Target, endoribonuclease YbeY: MSFFIEKEVECNFNFDYEKVAEAVVSASLEHENFPYEAEVNLTLTDNEGIHAINKEYRQIDRPTDVLSFPMLSYETPGDFSFLSDENEDDFNPDTGEVMLGDIIISVDKVKEQAVEYGHSEKREFAFLITHSMLHLFGYDHMEADEAAVMEEHQRKILDALGITR

Starting nanobody (VHH): QVQLQESGGGLVQAGDSLRLSCTTSGSTSRLRSVGWFRQAPGEEREFGASIITTLYIRYADSVKGRFTISRDNAKNTVYLQMNSLKAEDTAVYYCAATRGFIVSDLELFRYWGQGTQVTVSS

Predicted starting complex, target first:
Amino acid sequence: MSFFIEKEVECNFNFDYEKVAEAVVSASLEHENFPYEAEVNLTLTDNEGIHAINKEYRQIDRPTDVLSFPMLSYETPGDFSFLSDENEDDFNPDTGEVMLGDIIISVDKVKEQAVEYGHSEKREFAFLITHSMLHLFGYDHMEADEAAVMEEHQRKILDALGITR
Amino acid sequence: QVQLQESGGGLVQAGDSLRLSCTTSGSTSRLRSVGWFRQAPGEEREFGASIITTLYIRYADSVKGRFTISRDNAKNTVYLQMNSLKAEDTAVYYCAATRGFIVSDLELFRYWGQGTQVTVSS
């Protein structure tokens, strides 16, 4: 696994956020039984930075907490059977890793939402990464049954890390 | 496969302007991030500017306010407008690109051009 963090802003968290992020990404890969080594990129920005991205990609003219950019196209969430040695477009030729995608998080939103929801910054940060990892695995929450499946996966991943409400 | 071609380098006087171009070819629809890096003689290659898609833009402090990066997706071209050039801007300028959302970490930019020389005389 290759996990990269780019910090566009100062991250004044009261916990080791780099270790937490790596642990959540690893736990998410293990939970899904991902069959290859993966590459995942995380960018930590602020409300202004994520606003610009949200406006361009989603046509939503406001900040959001997290954005996910999957590199893979799924027919079924969590079904990785389409990945093969014969389909090299999904693999980094230098490392042999599957390029899973990008996660963008607003540090401002982590802090705001931790206060709003009454839990720790660590819990909020871990939740947003978990949520985004499931999007990178092809899950969505547009329908009620899809949302329930996604929430169950999120709960299991966070429980395995001991990161609960 | 992705190919990057820089153009527009040359010799200019301090205070002049110069515009660099980076044209991409091949599987360019998947190139989310494009950046300009530079390397002065005897120094490490350093970040100058990047553009991710069209609206997310980042500059190194040494060029902020003087350089402007822009992107024309119809032409598969990224531009670097360099104004108020100084002798310390003398370097080989490299265009770099990658598929991911990568702002400035040169080790994460996967595709590189051959470079174009910019020389600023005083």
């Amino acid at each position: 696994m290759s996990f990269f963090i780019e910090k566009e802003v100062e991250c004044n968290f009261n916990f080791d956020y780099e270790k937490v992020a790596e642990a959540v990404v690893s736990a998410s890969l293990e939970h899904e039984n991902f069959p290859y080594e993966a590459e995942v990129n995380l960018t930590l920005t602020d409300n202004e930075g994520i606003h610009a991205i949200n406006k361009e990609y989603r046509q939503i003219d406001r900040p959001t907490d997290v954005l996910s950019f999957p590199m893979l196209s799924y027919e079924t969430p969590g079904d990785f059977s389409f990945l093969s040695d014969e389909n090299e477009d999904d693999f980094n030729p230098d490392t042999g890793e599957v390029m899973l995608g990008d996660i963008i998080i607003s540090v401002d939103k982590v802090k705001e939402q931790a206060v709003e929801y009454g839990h720790s910054e660590k819990r909020e940060f871990a939740f947003l990464i978990t949520h985004s990892m499931l999007h990178l695995f092809g899950y969505d929450h547009m329908e009620a049954d899809e949302a329930a499946v996604m929430e169950e996966h999120q709960r299991k991943i966070l429980d395995a890390l001991g990161i609960t409400r | 496969q992705v190919q990057l071609q820089e153009s527009g380098g040359g010799l200019v006087q301090a205070g002049d302007s110069l515009r660099l171009s980076c044209t991409t070819s091949g599987s360019t629809s998947r190139l989310r991030s494009v950046g300009w890096f530079r390397q002065a003689p005897g120094e490490e290659r350093e970040f100058g500017a990047s553009i991710i898609t069209t609206l997310y833009i980042r500059y190194a402090d040494s060029v902020k306010g003087r350089f402007t990066i822009s992107r024309d997706n119809a032409k598969n071209t990224v531009y670097l407008q360099m104004n108020s050039l100084k002798a310390e801007d003398t370097a080989v300028y490299y265009c770099a690109a990658t598929r991911g959302f990568i702002v400035s970490d040169l080790e994460l930019f996967r595709y590189w051009g051959q470079g174009t020389q910019v020389t600023v005389s005083s």

The site on YbeY spanned strands (F4, E6, N41, T43, T45, F69, D102, I104), a helical stretch (G49, A52, I53, E56, Y57) and loop residues including E8, M71, D89 and P93. The binder's CDR2 lay along the helix, CDR3 covered the strands and nearby loops, and CDR1 reached toward target F69. Numbering is sequential along each chain and follows no antibody scheme. All structures were modelled and all changes in binding estimated from them, with nothing tested by experiment.

## Variant 1: L55G+S104R

In the starting design, the first reference, binder L55 rested against target E56 and made a backbone hydrogen bond to it, while S104 made one to target E6. Predicted affinity fell. The variant could not be placed reliably on the target, and neither mutation could be singled out.

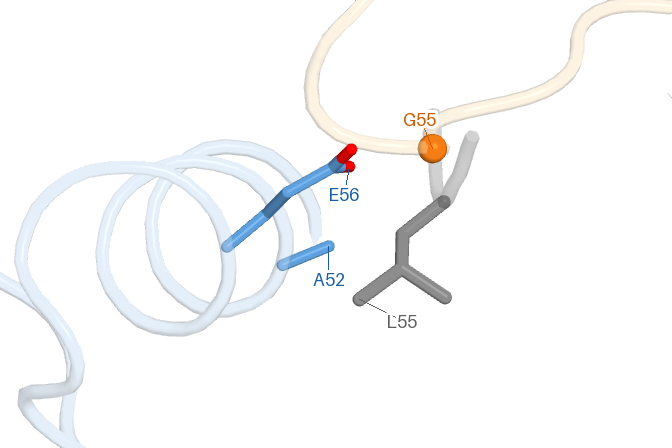
L55G laid onto the earlier pose near target A52 and E56, with the old side chain gray, the new one orange and target residues blue. The close-ups each come from a single predicted structure, whose polar contacts are dashed; the discussion ignores those that don't recur across predictions.

## Variant 2: R110S

Binder R110, in CDR3, lay against target P93. Serine gave a poorer predicted binder, with an uncertain pose. It may have been too short to reach that loop.

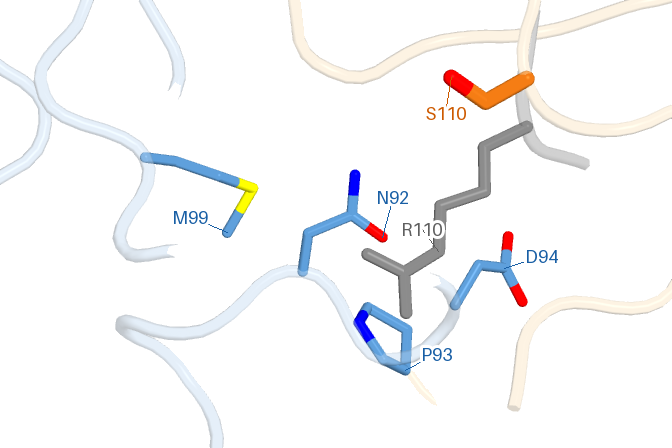
R110S near target N92, P93, D94 and M99.

## Variant 3: S104R

Binder S104, in CDR3, had only its backbone hydrogen bond to target E6. Mutating it alone brought a predicted gain, and this variant became the reference. Arginine kept that bond and added a salt bridge to target E8, although binder Y56 lost its hydrogen bond to E8. A positive charge probably suited this acidic patch, which pointed to L55G as the likely liability in variant 1.

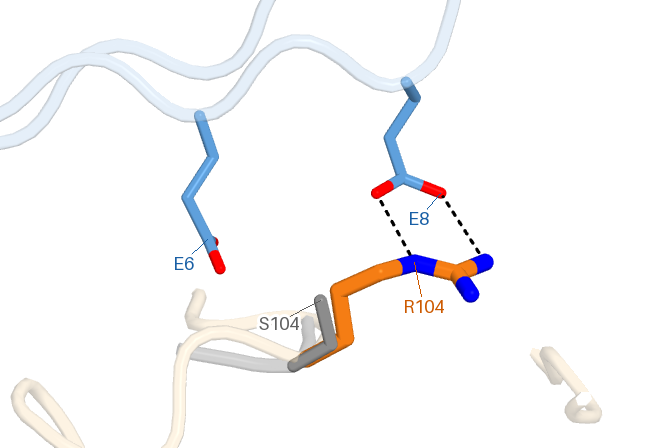
S104R beside target E6 and E8.

## Variant 4: D105N

The next binder residue, D105, also made a backbone hydrogen bond to target E6. With asparagine the modelled interaction got stronger, and D105N was carried forward. N105 retained the bond and also settled against E6. The neutral amide plausibly removed repulsion between carboxylates while preserving the shape.

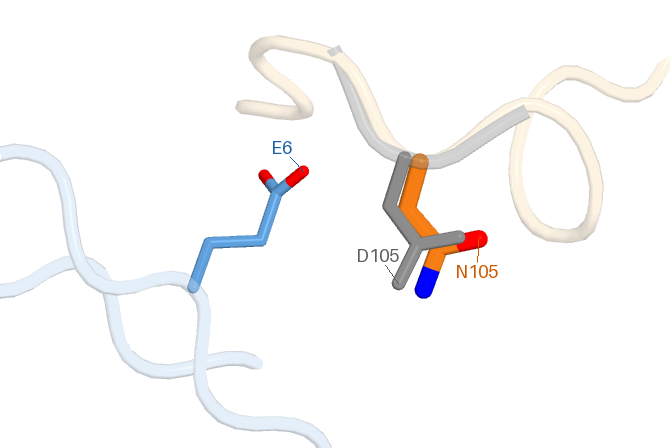
D105N beside target E6.

## Variant 5: I102H

Binder I102, in CDR3, packed against target N41. Histidine produced a predicted loss. It still touched N41 and gained packing and a hydrogen bond with target E6, but binder R32 and L55 lost hydrogen bonds to the helix. The local gain may have cost the fit elsewhere.

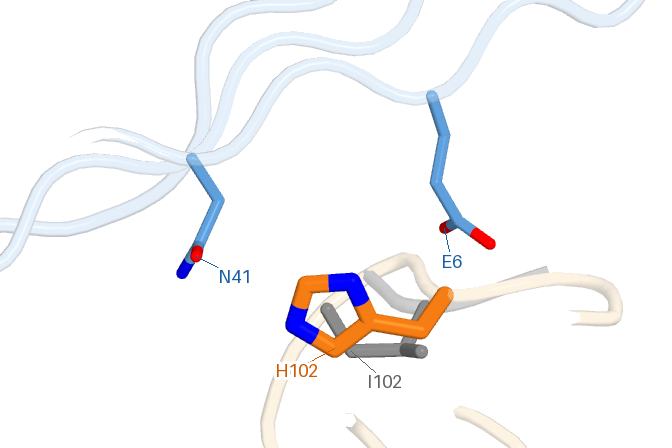
I102H with target E6 and N41.

## Variant 6: T54V

In CDR2, binder T54 held target E56 through packing and both backbone and side-chain hydrogen bonds. The modelled interaction weakened with valine. V54 only grazed E56, and binder T53, L55 and R32 lost hydrogen bonds to the helix. Since valine resembles threonine in size, the missing hydroxyl was the likely cause.

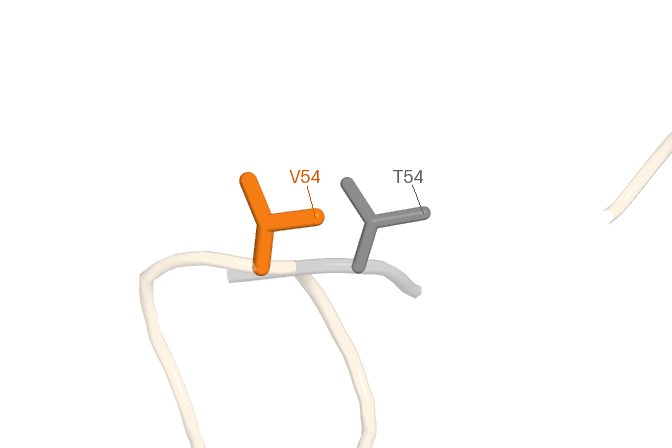
T54V, with the old binder laid onto the new pose and no target residue close enough to draw.

## Variant 7: L55R

Binder L55 sat against target A52 and E56, with a backbone hydrogen bond to the latter. Arginine lowered predicted affinity. It kept the E56 contacts but formed no salt bridge and left A52, suggesting that leucine's nonpolar packing mattered more here than charge.

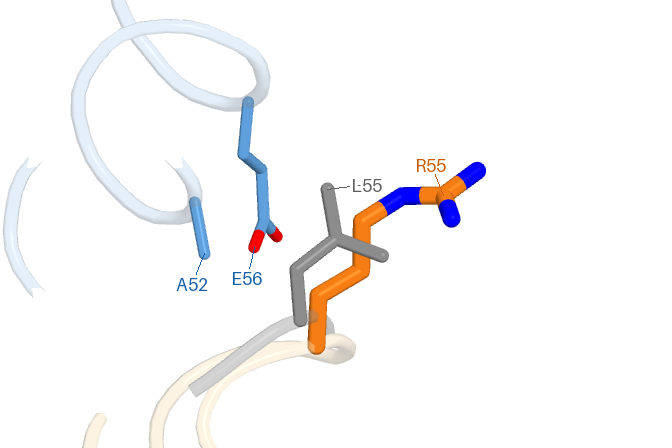
L55R against target A52 and E56.

## Variant 8: R32E

Binder R32, in CDR1, hydrogen-bonded to target Y57, touched F69 and formed a salt bridge with D102. Reversing its charge led to a predicted loss. E32 kept only a marginal contact with Y57. A carboxylate probably fitted poorly between the target's aromatic rings and acidic D102.

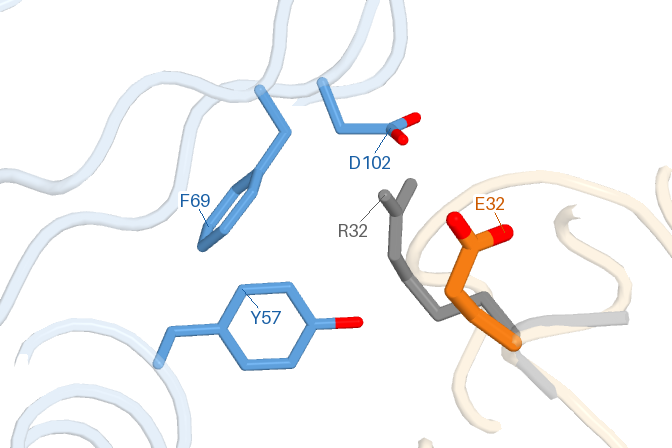
R32E among target Y57, F69 and D102.

## Variant 9: R32M+G100A

Binder R32 engaged target Y57, F69 and D102, while G100 in CDR3 only brushed target M71 and D102. Predicted affinity rose, and both mutations joined the reference. M32 kept the F69 packing without the polar bonds, and A100 lightly touched target N41, M71 and D102. Methionine may have suited the aromatic surface, or alanine may have stiffened the loop, but the contacts did not explain the gain.

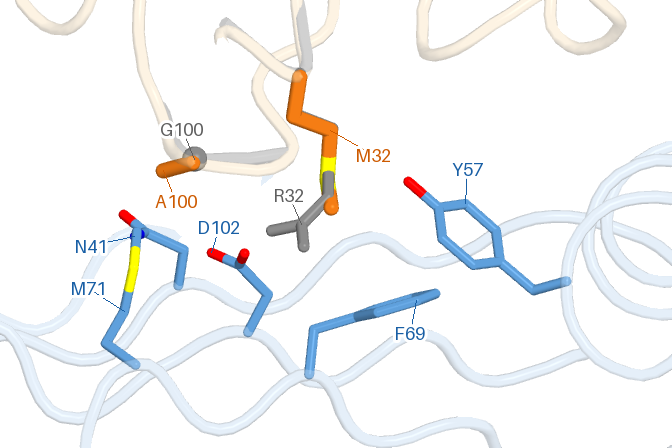
R32M+G100A with target N41, Y57, F69, M71 and D102.

## Variant 10: M32R+T54E

Binder M32 leaned on target F69, and T54 hydrogen-bonded to target E56. The double mutant was a poorer predicted binder. R32 lay against target Y57 instead, and E54 scarcely reached E56. Binder T53 and L55 also lost their hydrogen bonds to E56, although binder R71 gained a salt bridge to it. Either mutation could have displaced CDR2.

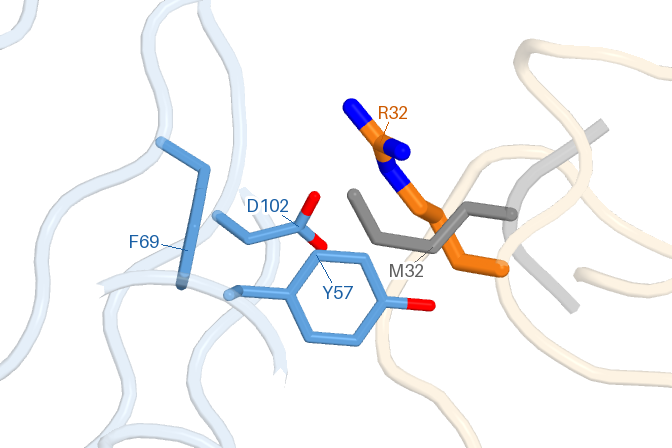
M32R from the double mutant, near target Y57, F69 and D102.

## Variant 11: M32R

Binder M32, the partner of target F69, was next mutated alone. The predicted loss was large. Arginine rested on target Y57 without recovering its salt bridge, and binder residues 53 to 55 lost hydrogen bonds to target E56. Methionine was therefore favored alongside A100, perhaps because that alanine hindered arginine's original placement. This mutation was also enough to account for the loss in variant 10, so T54E could not be blamed.

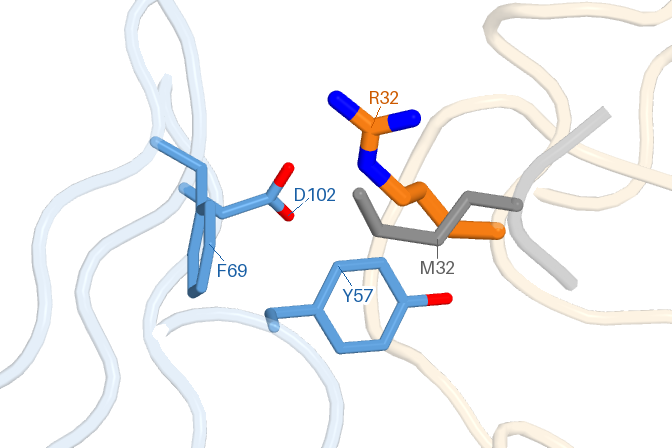
M32R alone, near target Y57, F69 and D102.

## Variant 12: V103R

Binder V103, in CDR3, made a backbone hydrogen bond to target E6 and touched E8. Predicted affinity fell sharply with arginine, and no dependable pose emerged. Despite the nearby acids, this position may have lacked room for a long side chain.

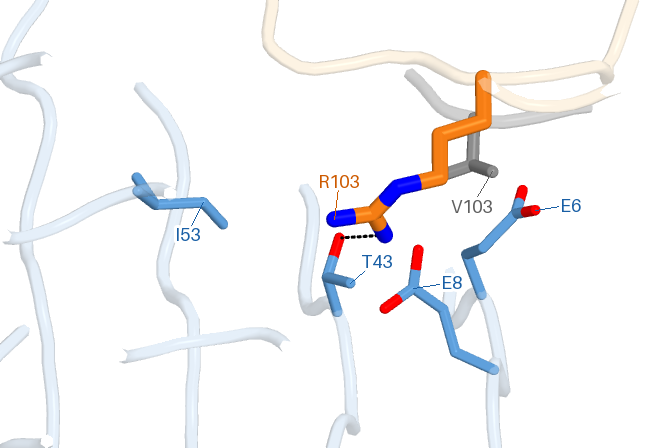
V103R with target E6, E8, T43 and I53.

## Variant 13: T54H

Binder T54 made backbone and side-chain hydrogen bonds to target E56. Histidine left predicted affinity essentially unchanged, and the reference kept threonine. H54 preserved both bonds. Taken with T54V, this suggested that a hydrogen-bond donor mattered more than its exact shape.

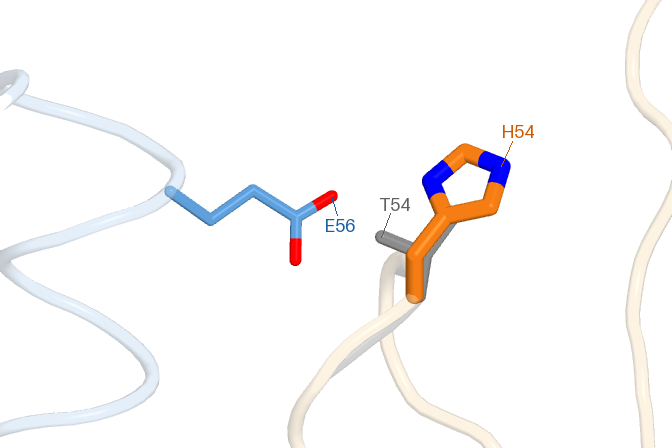
T54H beside target E56.

## Variant 14: F101L+L108I

In CDR3, binder F101 nestled among target T43, I53, D102 and I104, with a backbone hydrogen bond to D102, while binder L108 touched target F4. The modelled interaction became much weaker, and the pose could not be trusted. Leucine may have underfilled the space left by the ring, but the altered branching at 108 could also have contributed.

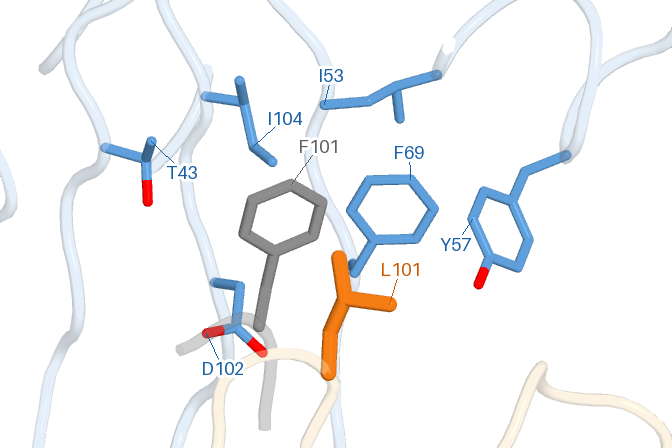
F101L among target T43, I53, Y57, F69, D102 and I104.

## Variant 15: L108M

Binder L108 packed against target F4. Methionine caused a large predicted loss and left the binding geometry unresolved. Being hydrophobic was apparently insufficient, and leucine's branched shape may have fitted the ring better than a flexible chain.

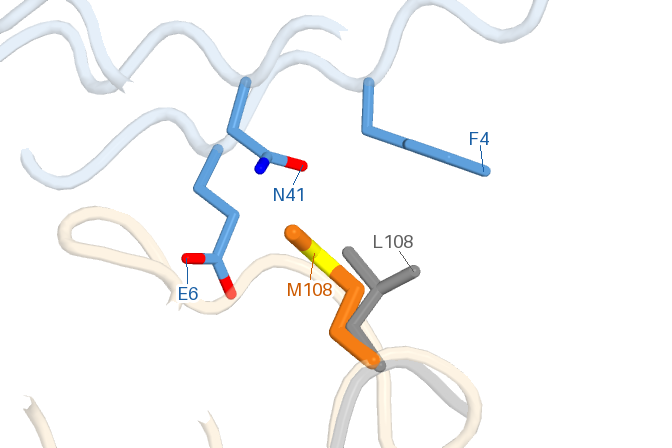
L108M laid onto the earlier pose, near target F4, E6 and N41.

## Variant 16: Y56I

Binder Y56, in CDR2, hydrogen-bonded to target T45 and covered G49 and I53. The isoleucine variant was a far poorer predicted binder. Of those contacts only I53 remained, and losses elsewhere included the salt bridge from binder R104 to target E8. Tyrosine probably linked helix and strand in a way that a shorter, nonpolar residue could not.

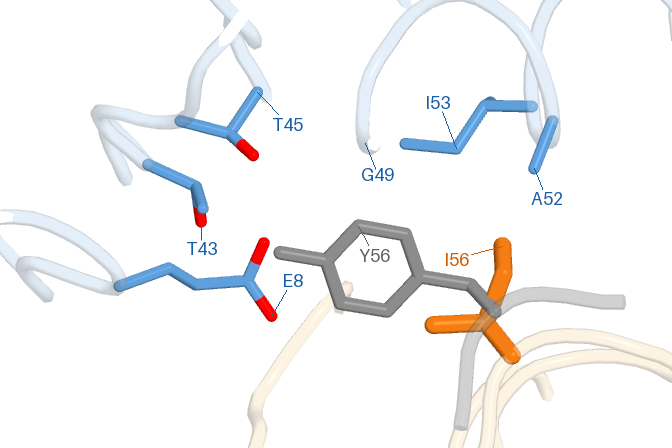
Y56I with target E8, T43, T45, G49, A52 and I53.

## Variant 17: R58H

Binder R58, in CDR2, formed a salt bridge with target E8. Predicted affinity dropped with histidine. H58 still touched and hydrogen-bonded to E8, but a mostly neutral ring was probably a poor substitute for the charge pair.

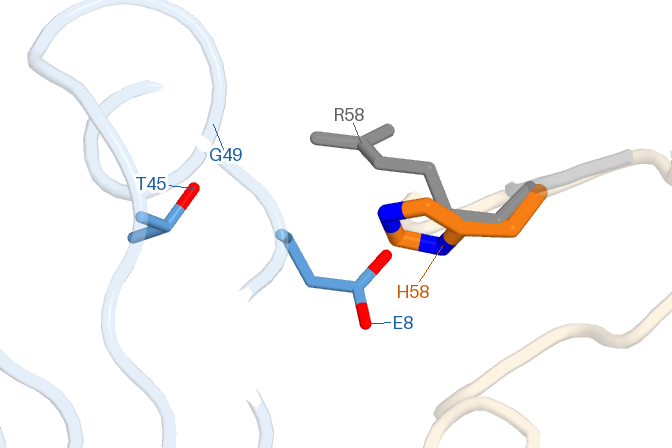
R58H near target E8, T45 and G49.

## Final design and site preferences

The best design carried R32M+G100A+S104R+D105N. It had a confidently modelled interface and was a far better predicted binder than the start.

Final sequence: QVQLQESGGGLVQAGDSLRLSCTTSGSTSRLMSVGWFRQAPGEEREFGASIITTLYIRYADSVKGRFTISRDNAKNTVYLQMNSLKAEDTAVYYCAATRAFIVRNLELFRYWGQGTQVTVSS

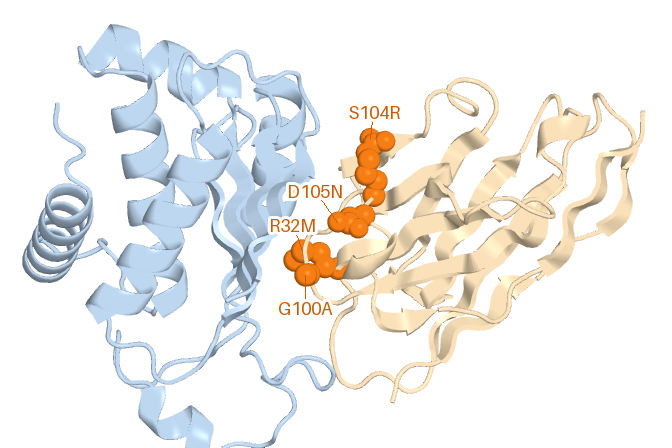
The final complex, with the target pale blue, the binder pale orange and side chains that differ from the start as orange spheres.

Around target E6 and E8, the predictions favored arginine at binder 58 and 104, a neutral amide at 105, and backbone hydrogen bonds from 103 to 105. Along the helix, they favored a hydrogen-bond donor at binder 54, leucine at 55 and tyrosine at 56. The preferred nonpolar binder residues were M32 (alongside A100) on target F69, L108 on target F4, and I102 and V103. Binder F101 packed centrally, though it was never varied alone.

The predictions argued against acids at binder 32 and 105, histidine at 58 or 102, shortening 56 or 110, and even a conservative swap at 108. Positive charge was no general remedy for this acidic site: arginine raised predicted affinity at binder 104, where it formed a salt bridge, but lowered it at 55, at 103 and, with A100 present, at 32.